Researcher: A phenylalanine at the tip of a strand marks our site on the Lsr2-like DNA bridging protein from Ronaldovirus, and both helices of a 64-residue minibinder rest against it.

Target sequence: MAKKLITQTQYVDDFTNAVVPEEELKQVTVAFGGRKRALDLSEESYRLLKETMEPWLKAGSSTSRTKKQFNPRATTAENTQARKWARENGIPVSSRGVVSNAVLEQWRKATQK

Starting binder: TEVFDLGKNPEAAKKLIKALEKQVEKLRKEAEKASDEDEKKKLEKLIKIIEFIIDFLKDAIKDS

Here is the predicted structure of the unmutated complex.
């Protein structure tokens, strides 16, 4: 007896157990401290989860500041501006060489907003 | 893969649990009043999602 064996990977929404097309499946991890739980969600379940958690995530879990990144090291432009600023203000600076970190910090304090 | 990081502070997690439990109560009342079966099913799905988060946080706090 010949049988036709068809092997398919089915993707299932973990909240509803509905079969979901692969292109609509979102893999999501929910984490707290060291504990993690992986979920496979339909687009609808993913959107509902995201909307439910978004106020909490926005209100204070972490990282509302990812849009603005402070560079603690001077950029190339900052180095050039700091050296000129120090010379103009009579601060001893390595105008004969390398601008020191102390001068960079003074310049940032005086001018950075 | 997207990560919803709920933090690691048990006191913050307890506040979230309380807020989510209140939201579930509201959603259950809305589902009871819904005359549209499709709307009711959407509300029940949302309740399941929120209850998962509540249970996950309760377990995580207990094990930490």
């Amino acid at each position: 007896m010949a049988k036709k064996l068809i092997t398919q990977t089915q993707y299932v929404d973990d909240f509803t157990n509905a079969v979901v097309p692969e292109e609509e499946l979102k893999q999501v991890t929910v984490a707290f401290g060291g504990r993690k739980r992986a979920l496979d969600l339909s687009e609808e379940s993913y959107r509902l989860l995201k909307e439910t958690m978004e106020p909490w995530l926005k209100a204070g879990s972490s990282t509302s500041r990812t849009k603005k990144q402070f560079n603690p090291r001077a950029t190339t432009a900052e180095n050039t501006q700091a050296r000129k600023w120090a010379r103009e203000n009579g601060i001893p600076v390595s105008s004969r060489g390398v601008v020191s970190n102390a001068v960079l910090e003074q310049w940032r304090k005086a001018t950075q907003k | 893969t997207e990560v919803f990081d709920l933090g690691k502070n048990p006191e913050a997690a307890k506040k979230l649990i309380k807020a989510l439990e209140k939201q579930v109560e509201k959603l259950r009342k809305e589902a009871e009043k819904a005359s549209d079966e499709d709307e009711k099913k959407k509300l029940e799905k949302l309740i399941k999602i929120i209850e998962f988060i509540i249970d996950f946080l309760k377990d995580a706090i207990k094990d930490s």

How do they fit together?

Modeller: That phenylalanine is target F32. A short binder strand pairs with the target backbone at T29 and A31, the first helix reaches target W56, and the second covers a largely hydrophobic surface including target F15, V30 and L49. All structures and outcomes here are computed, so experiments might show something different.

Researcher: What is the binder mutation F4M likely to do to binding?

Modeller: Likely nothing, so F4 stays. Methionine keeps this strand position's backbone hydrogen bonds to target T29 and A31, while trading contact with V28 and Y46 for M53. A flexible hydrophobic side chain seems able to stand in for the ring.

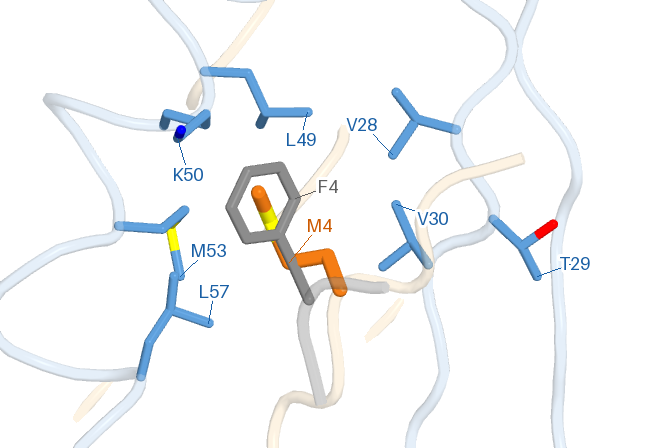
F4M near target V28, L49 and M53, with the old binder laid onto the new pose, the old side chain gray, the new one orange and target residues blue. Each close-up shows one of several predicted models, with close polar atoms joined by dashes; some don't hold up in repeat predictions, and the text doesn't count them.

Researcher: How does the E2P variant compare with the starting design?

Modeller: Its predicted affinity matches closely, and it is not kept. This loop residue loses a hydrogen bond to target Y46 but still lies against that ring and bonds to the T29 backbone, suggesting that the glutamate is dispensable.

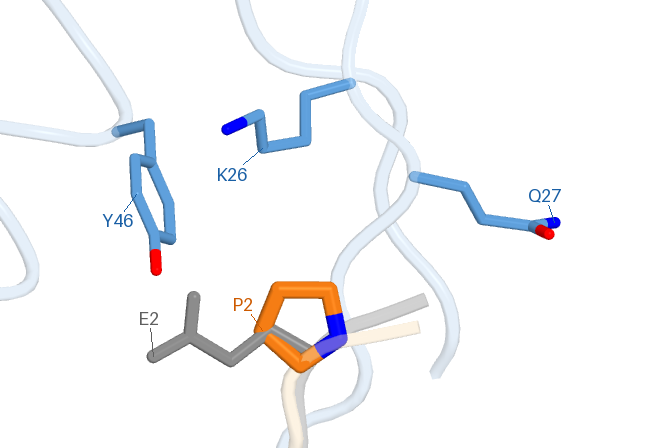
E2P beside target K26, Q27 and Y46.

Researcher: How should L16M rank against the starting design?

Modeller: Above it in predicted binding, making this the best design so far. Both side chains reach target W56 from the first helix, while binder L6 loses contact with target V30. Flexible, sulfur-bearing methionine may fit the indole ring better, though the contacts alone do not establish that.

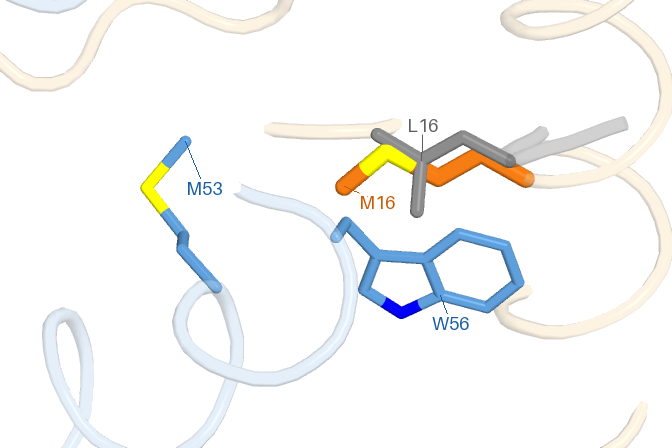
L16M with target M53 and W56.

Researcher: Does A19D cost us any binding?

Modeller: No cost is predicted, but no gain either, so A19 remains. Both residues touch target W56 from the first helix. Perhaps the position is exposed enough to keep a charge in water.

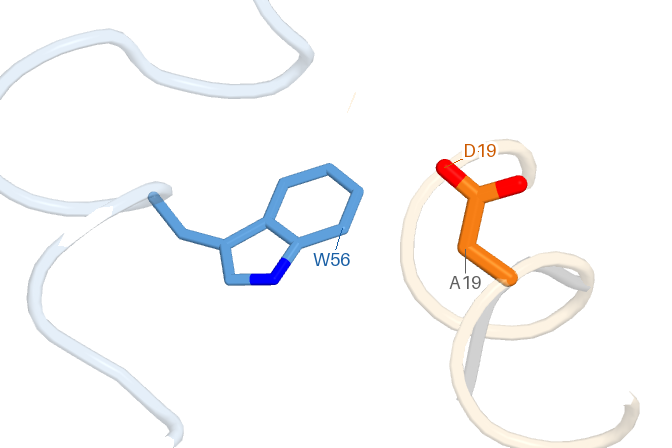
A19D beside target W56, with the old binder laid onto the new pose.

Researcher: Should I prioritize A12V?

Modeller: There is no particular reason to, as modelled binding is unchanged. In the best design so far, this first-helix alanine has no lasting contact with the target, and valine makes none either.

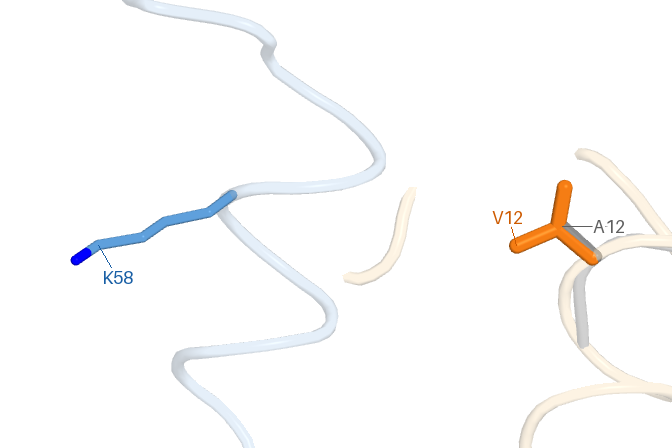
A12V with target K58.

Researcher: What does E2K+G7L+F56K do to affinity?

Modeller: It lowers predicted affinity sharply and is dropped. Beforehand, binder loop residues E2 and G7 bond to the backbone of target T29 and G33, and F56 on the second helix covers target V30 to F32 and R35 to R37. The variant cannot be placed reliably, so its contacts are unknown. Lysine near that basic stretch, or leucine in place of a flexible glycine, could be harmful, but no mutation can be singled out.

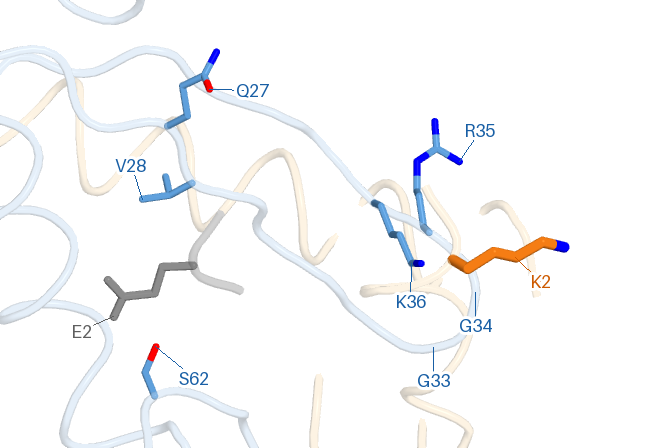
E2K near target Q27 and V28, with the variant laid onto the earlier design's pose.

Researcher: What is L6Q likely to do to binding?

Modeller: Likely diminish it, so L6 stays. This loop position keeps its backbone bond to target A31 but shifts from M53 to F32 and W56. Binder T1 and F52 also lose contact with target V28 and V30, respectively. A polar amide probably suits these hydrophobic surroundings poorly.

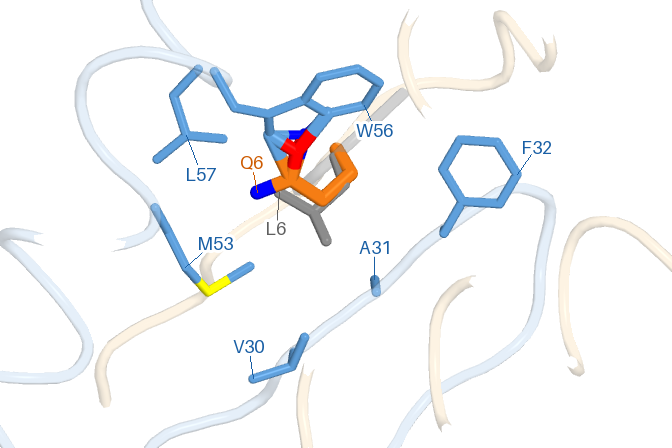
L6Q among target A31, F32, M53 and W56.

Researcher: How does N9I compare with the best design so far?

Modeller: It is a close match in predicted affinity and is set aside. Either loop residue only grazes target F32. Binder L6 regains contact with target V30, without evident benefit.

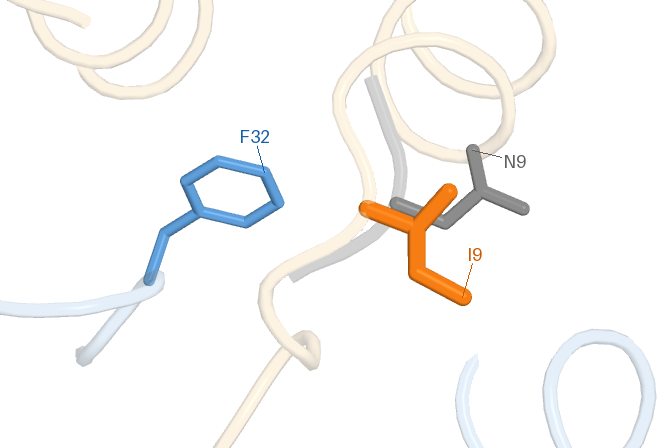
N9I near target F32.

Researcher: Where should K41R rank?

Modeller: Level with the best design so far in computed binding, so that design stands. Neither lysine nor arginine at this second-helix position engages the target consistently in this comparison.

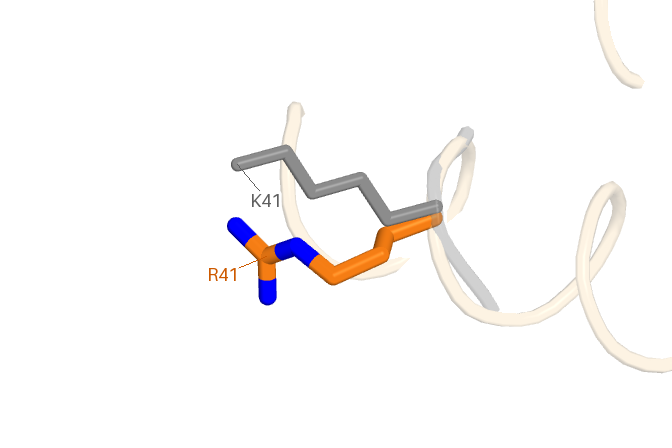
K41R, with the old binder laid onto the new pose and no target residue close enough to draw.

Researcher: Does F4L cost us anything?

Modeller: No, binding is expected to hold, though F4 is retained. Leucine preserves the strand pairing and contact with target L49 and M53, exchanging V30, Y46 and K50 for V28 and L57. Binder E2 also gains a salt bridge to target K50. Again, an aromatic ring seems optional.

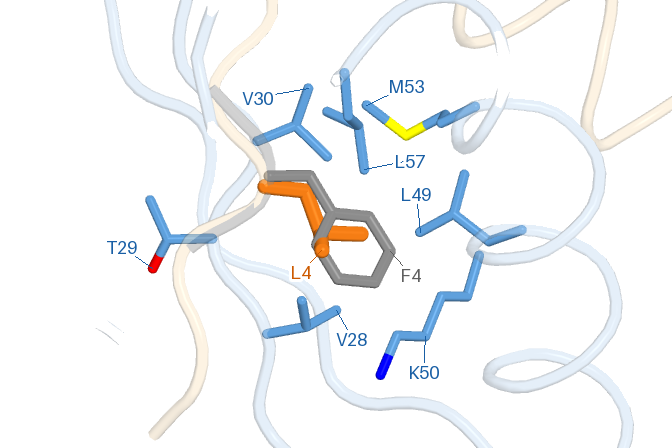
F4L among target V28, L49, M53 and L57.

Researcher: Should I prioritize V3F+A13L+K48S?

Modeller: No, deprioritize it, because predicted binding falls steeply. Beforehand, V3 on the binder strand brushes target T29 and A31, A13 on the first helix sits against target F32, and K48 on the second skims target F15. No dependable bound structure emerges for the variant. Crowding by the larger side chains is plausible, but the cause is unresolved.

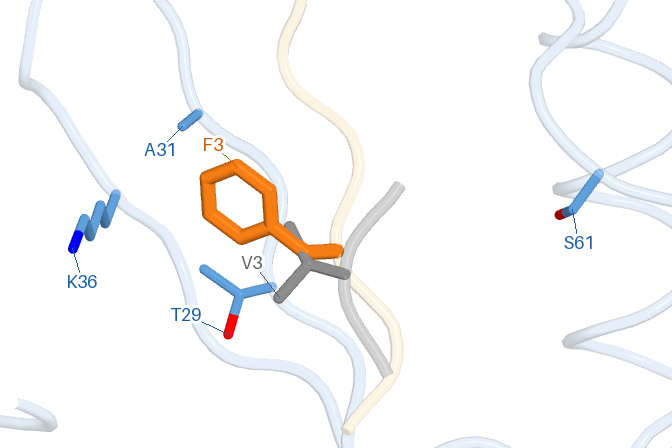
V3F with target T29, A31 and K36.

Researcher: What does E2P+K41R+K45L do to affinity?

Modeller: It raises predicted affinity, giving a new best design so far. Binder P2 keeps the backbone bond to target T29 and moves from Y46 to V28. On the second helix, L45 gives up lysine's salt bridge to target E44 and its contact with S45, and lies against T16, E44 and L48. Binder R41 now supplies a bridge to E44.

Leucine may suit the nonpolar patch while arginine takes over the charge pairing. E2P and K41R each change little alone, but without a separate K45L variant, the credit belongs to the combination.

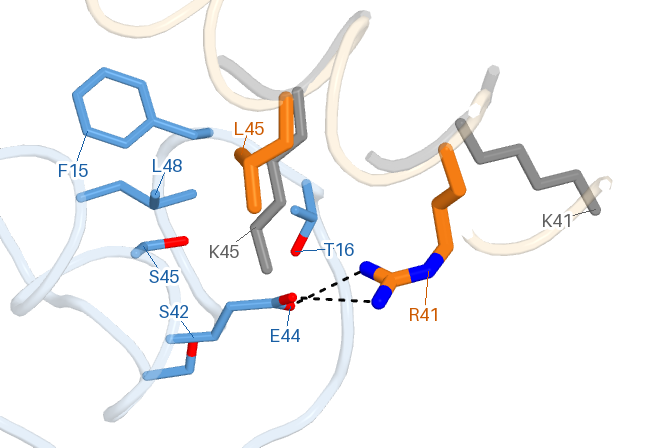
K45L and K41R near target T16, E44 and L48.

Researcher: What is T1S likely to do to binding?

Modeller: Likely enhance it, and it is carried forward. At the binder's N-terminus, threonine rests on target Q27 and V28, whereas serine hardly reaches Q27. These contacts do not explain the gain.

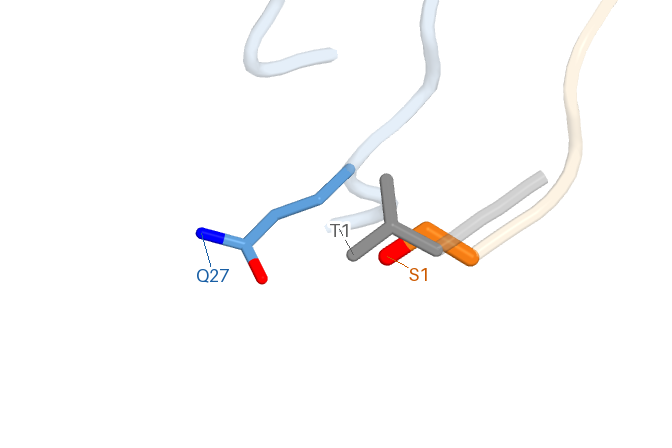
T1S beside target Q27, with the old binder laid onto the new pose.

Researcher: How does I49L compare with the best design so far?

Modeller: It falls short in predicted affinity, so isoleucine stays. This second-helix position still meets target F15, S45 and L49 but loses L48. Binder K48 also loses its hydrogen bond to target F15, and binder I53 leaves target T52. New contacts with target V30 apparently do not compensate, suggesting that side-chain branching matters here.

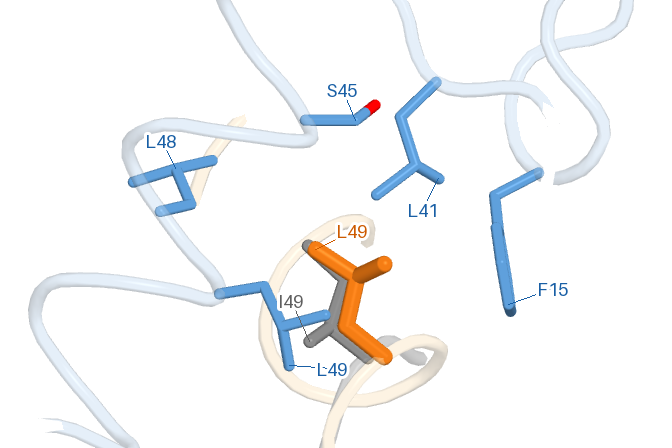
Binder I49L among target F15, S45, L48 and L49.

Researcher: How should K48R rank?

Modeller: Level in predicted binding, so K48 remains. Arginine keeps the hydrogen bond to the backbone of target F15 and adds packing against that residue, to no clear advantage.

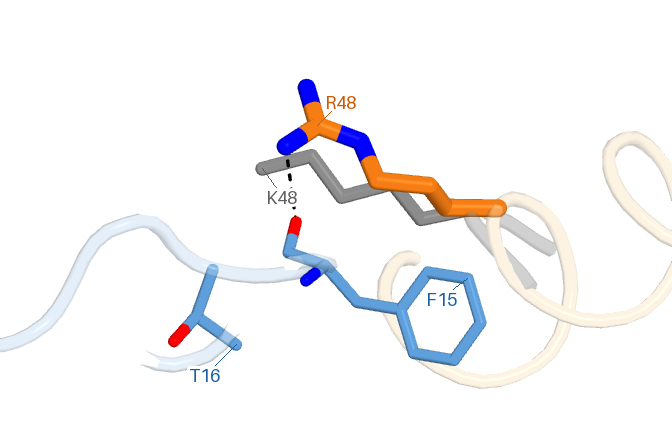
K48R beside target F15 and T16.

Researcher: Does K8S cost us any binding?

Modeller: No, modelled binding holds, and the best design so far stands. Both loop residues make only glancing contact with target F32 and G33, so there is probably little to lose.

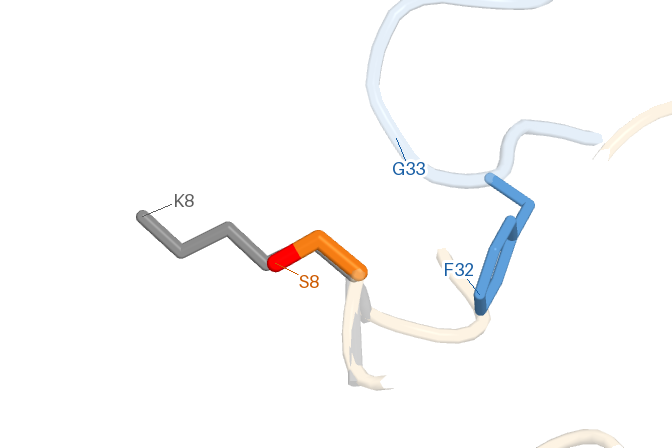
K8S near target F32 and G33.

Researcher: Should I prioritize P2S+A13V+F56W?

Modeller: Not particularly, since predicted binding is unchanged. Binder S2 loses packing on target V28 but adds a backbone bond to Q27. Binder V13 still meets target F32, and the new tryptophan covers the same residues as F56. Elsewhere, binder L6 gains target F32 and W56, while binder F52 loses target V30. The set is tolerated, though opposing effects could be cancelling.

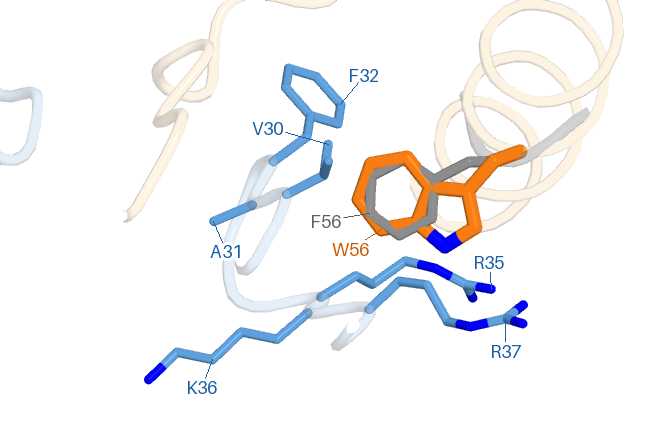
Binder F56W against target V30, F32, R35 and R37.

Researcher: What does K48I do to affinity?

Modeller: Nothing meaningful in the predictions, so it is not adopted. Isoleucine replaces the hydrogen bond to target F15 with packing on the same residue, implying that the bond is not essential.

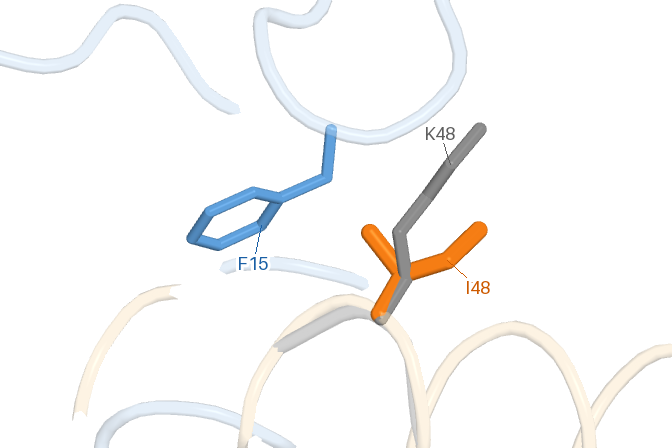
K48I beside target F15, with the old binder laid onto the new pose.

Researcher: What is K8D likely to do to binding?

Modeller: Likely nothing, and K8 stays. Aspartate, like lysine, scarcely meets target F32 and G33, which may be why even reversing the charge has little effect.

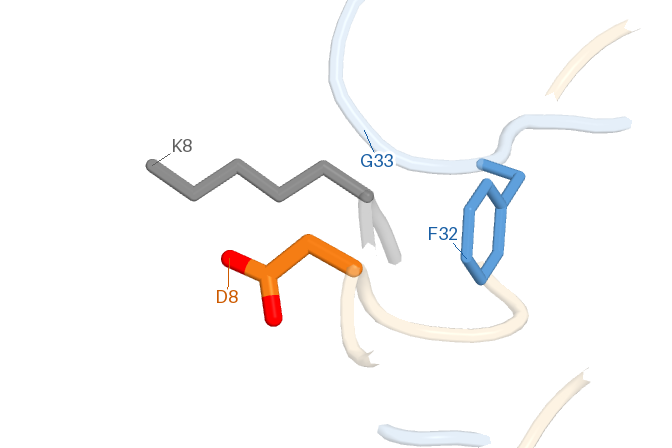
K8D near target F32 and G33.

Researcher: Which design is best overall?

Modeller: The one carrying T1S+E2P+L16M+K41R+K45L. It is predicted to bind far better than the start, and its interface is modelled with confidence.

Final binder: SPVFDLGKNPEAAKKMIKALEKQVEKLRKEAEKASDEDEKRKLELLIKIIEFIIDFLKDAIKDS

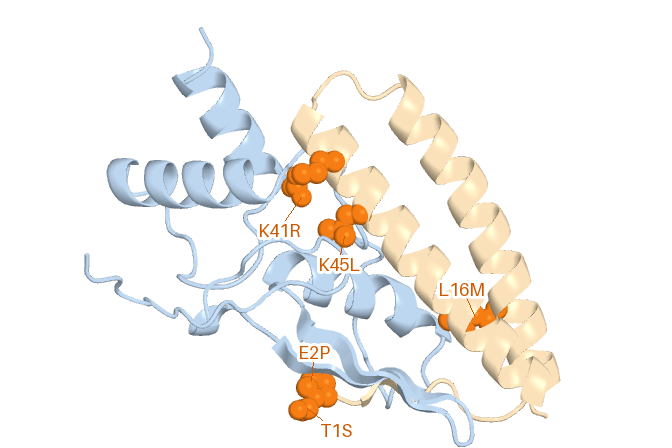
The whole final complex, with the target pale blue, the binder pale orange and side chains that differ from the start as orange spheres.

Researcher: What does this target want from a binder?

Modeller: The predictions favor backbone pairing beside a broad hydrophobic face. Binder positions 2, 4, 6 and 7 bond to target T29, A31 and G33. Position 4 accepts phenylalanine, methionine or leucine, while position 6 prefers leucine to glutamine. Methionine is favored over leucine at position 16, against target W56, and serine over threonine at position 1.

On the second helix, binder I49, F52, I53, F56 and L57 carry the hydrophobic face, although only positions 49 and 56 are varied here. Salt bridges flank it, from binder R41 to target E44 and binder D63 to target R35, with R41 favored in combination with binder L45 and P2. Single mutations at binder positions 8, 9, 12, 19 and 48 make little difference.

The predictions argue against L6Q, the seemingly conservative I49L, and above all E2K+G7L+F56K and V3F+A13L+K48S, both of which alter residues along the paired strand and around target F32.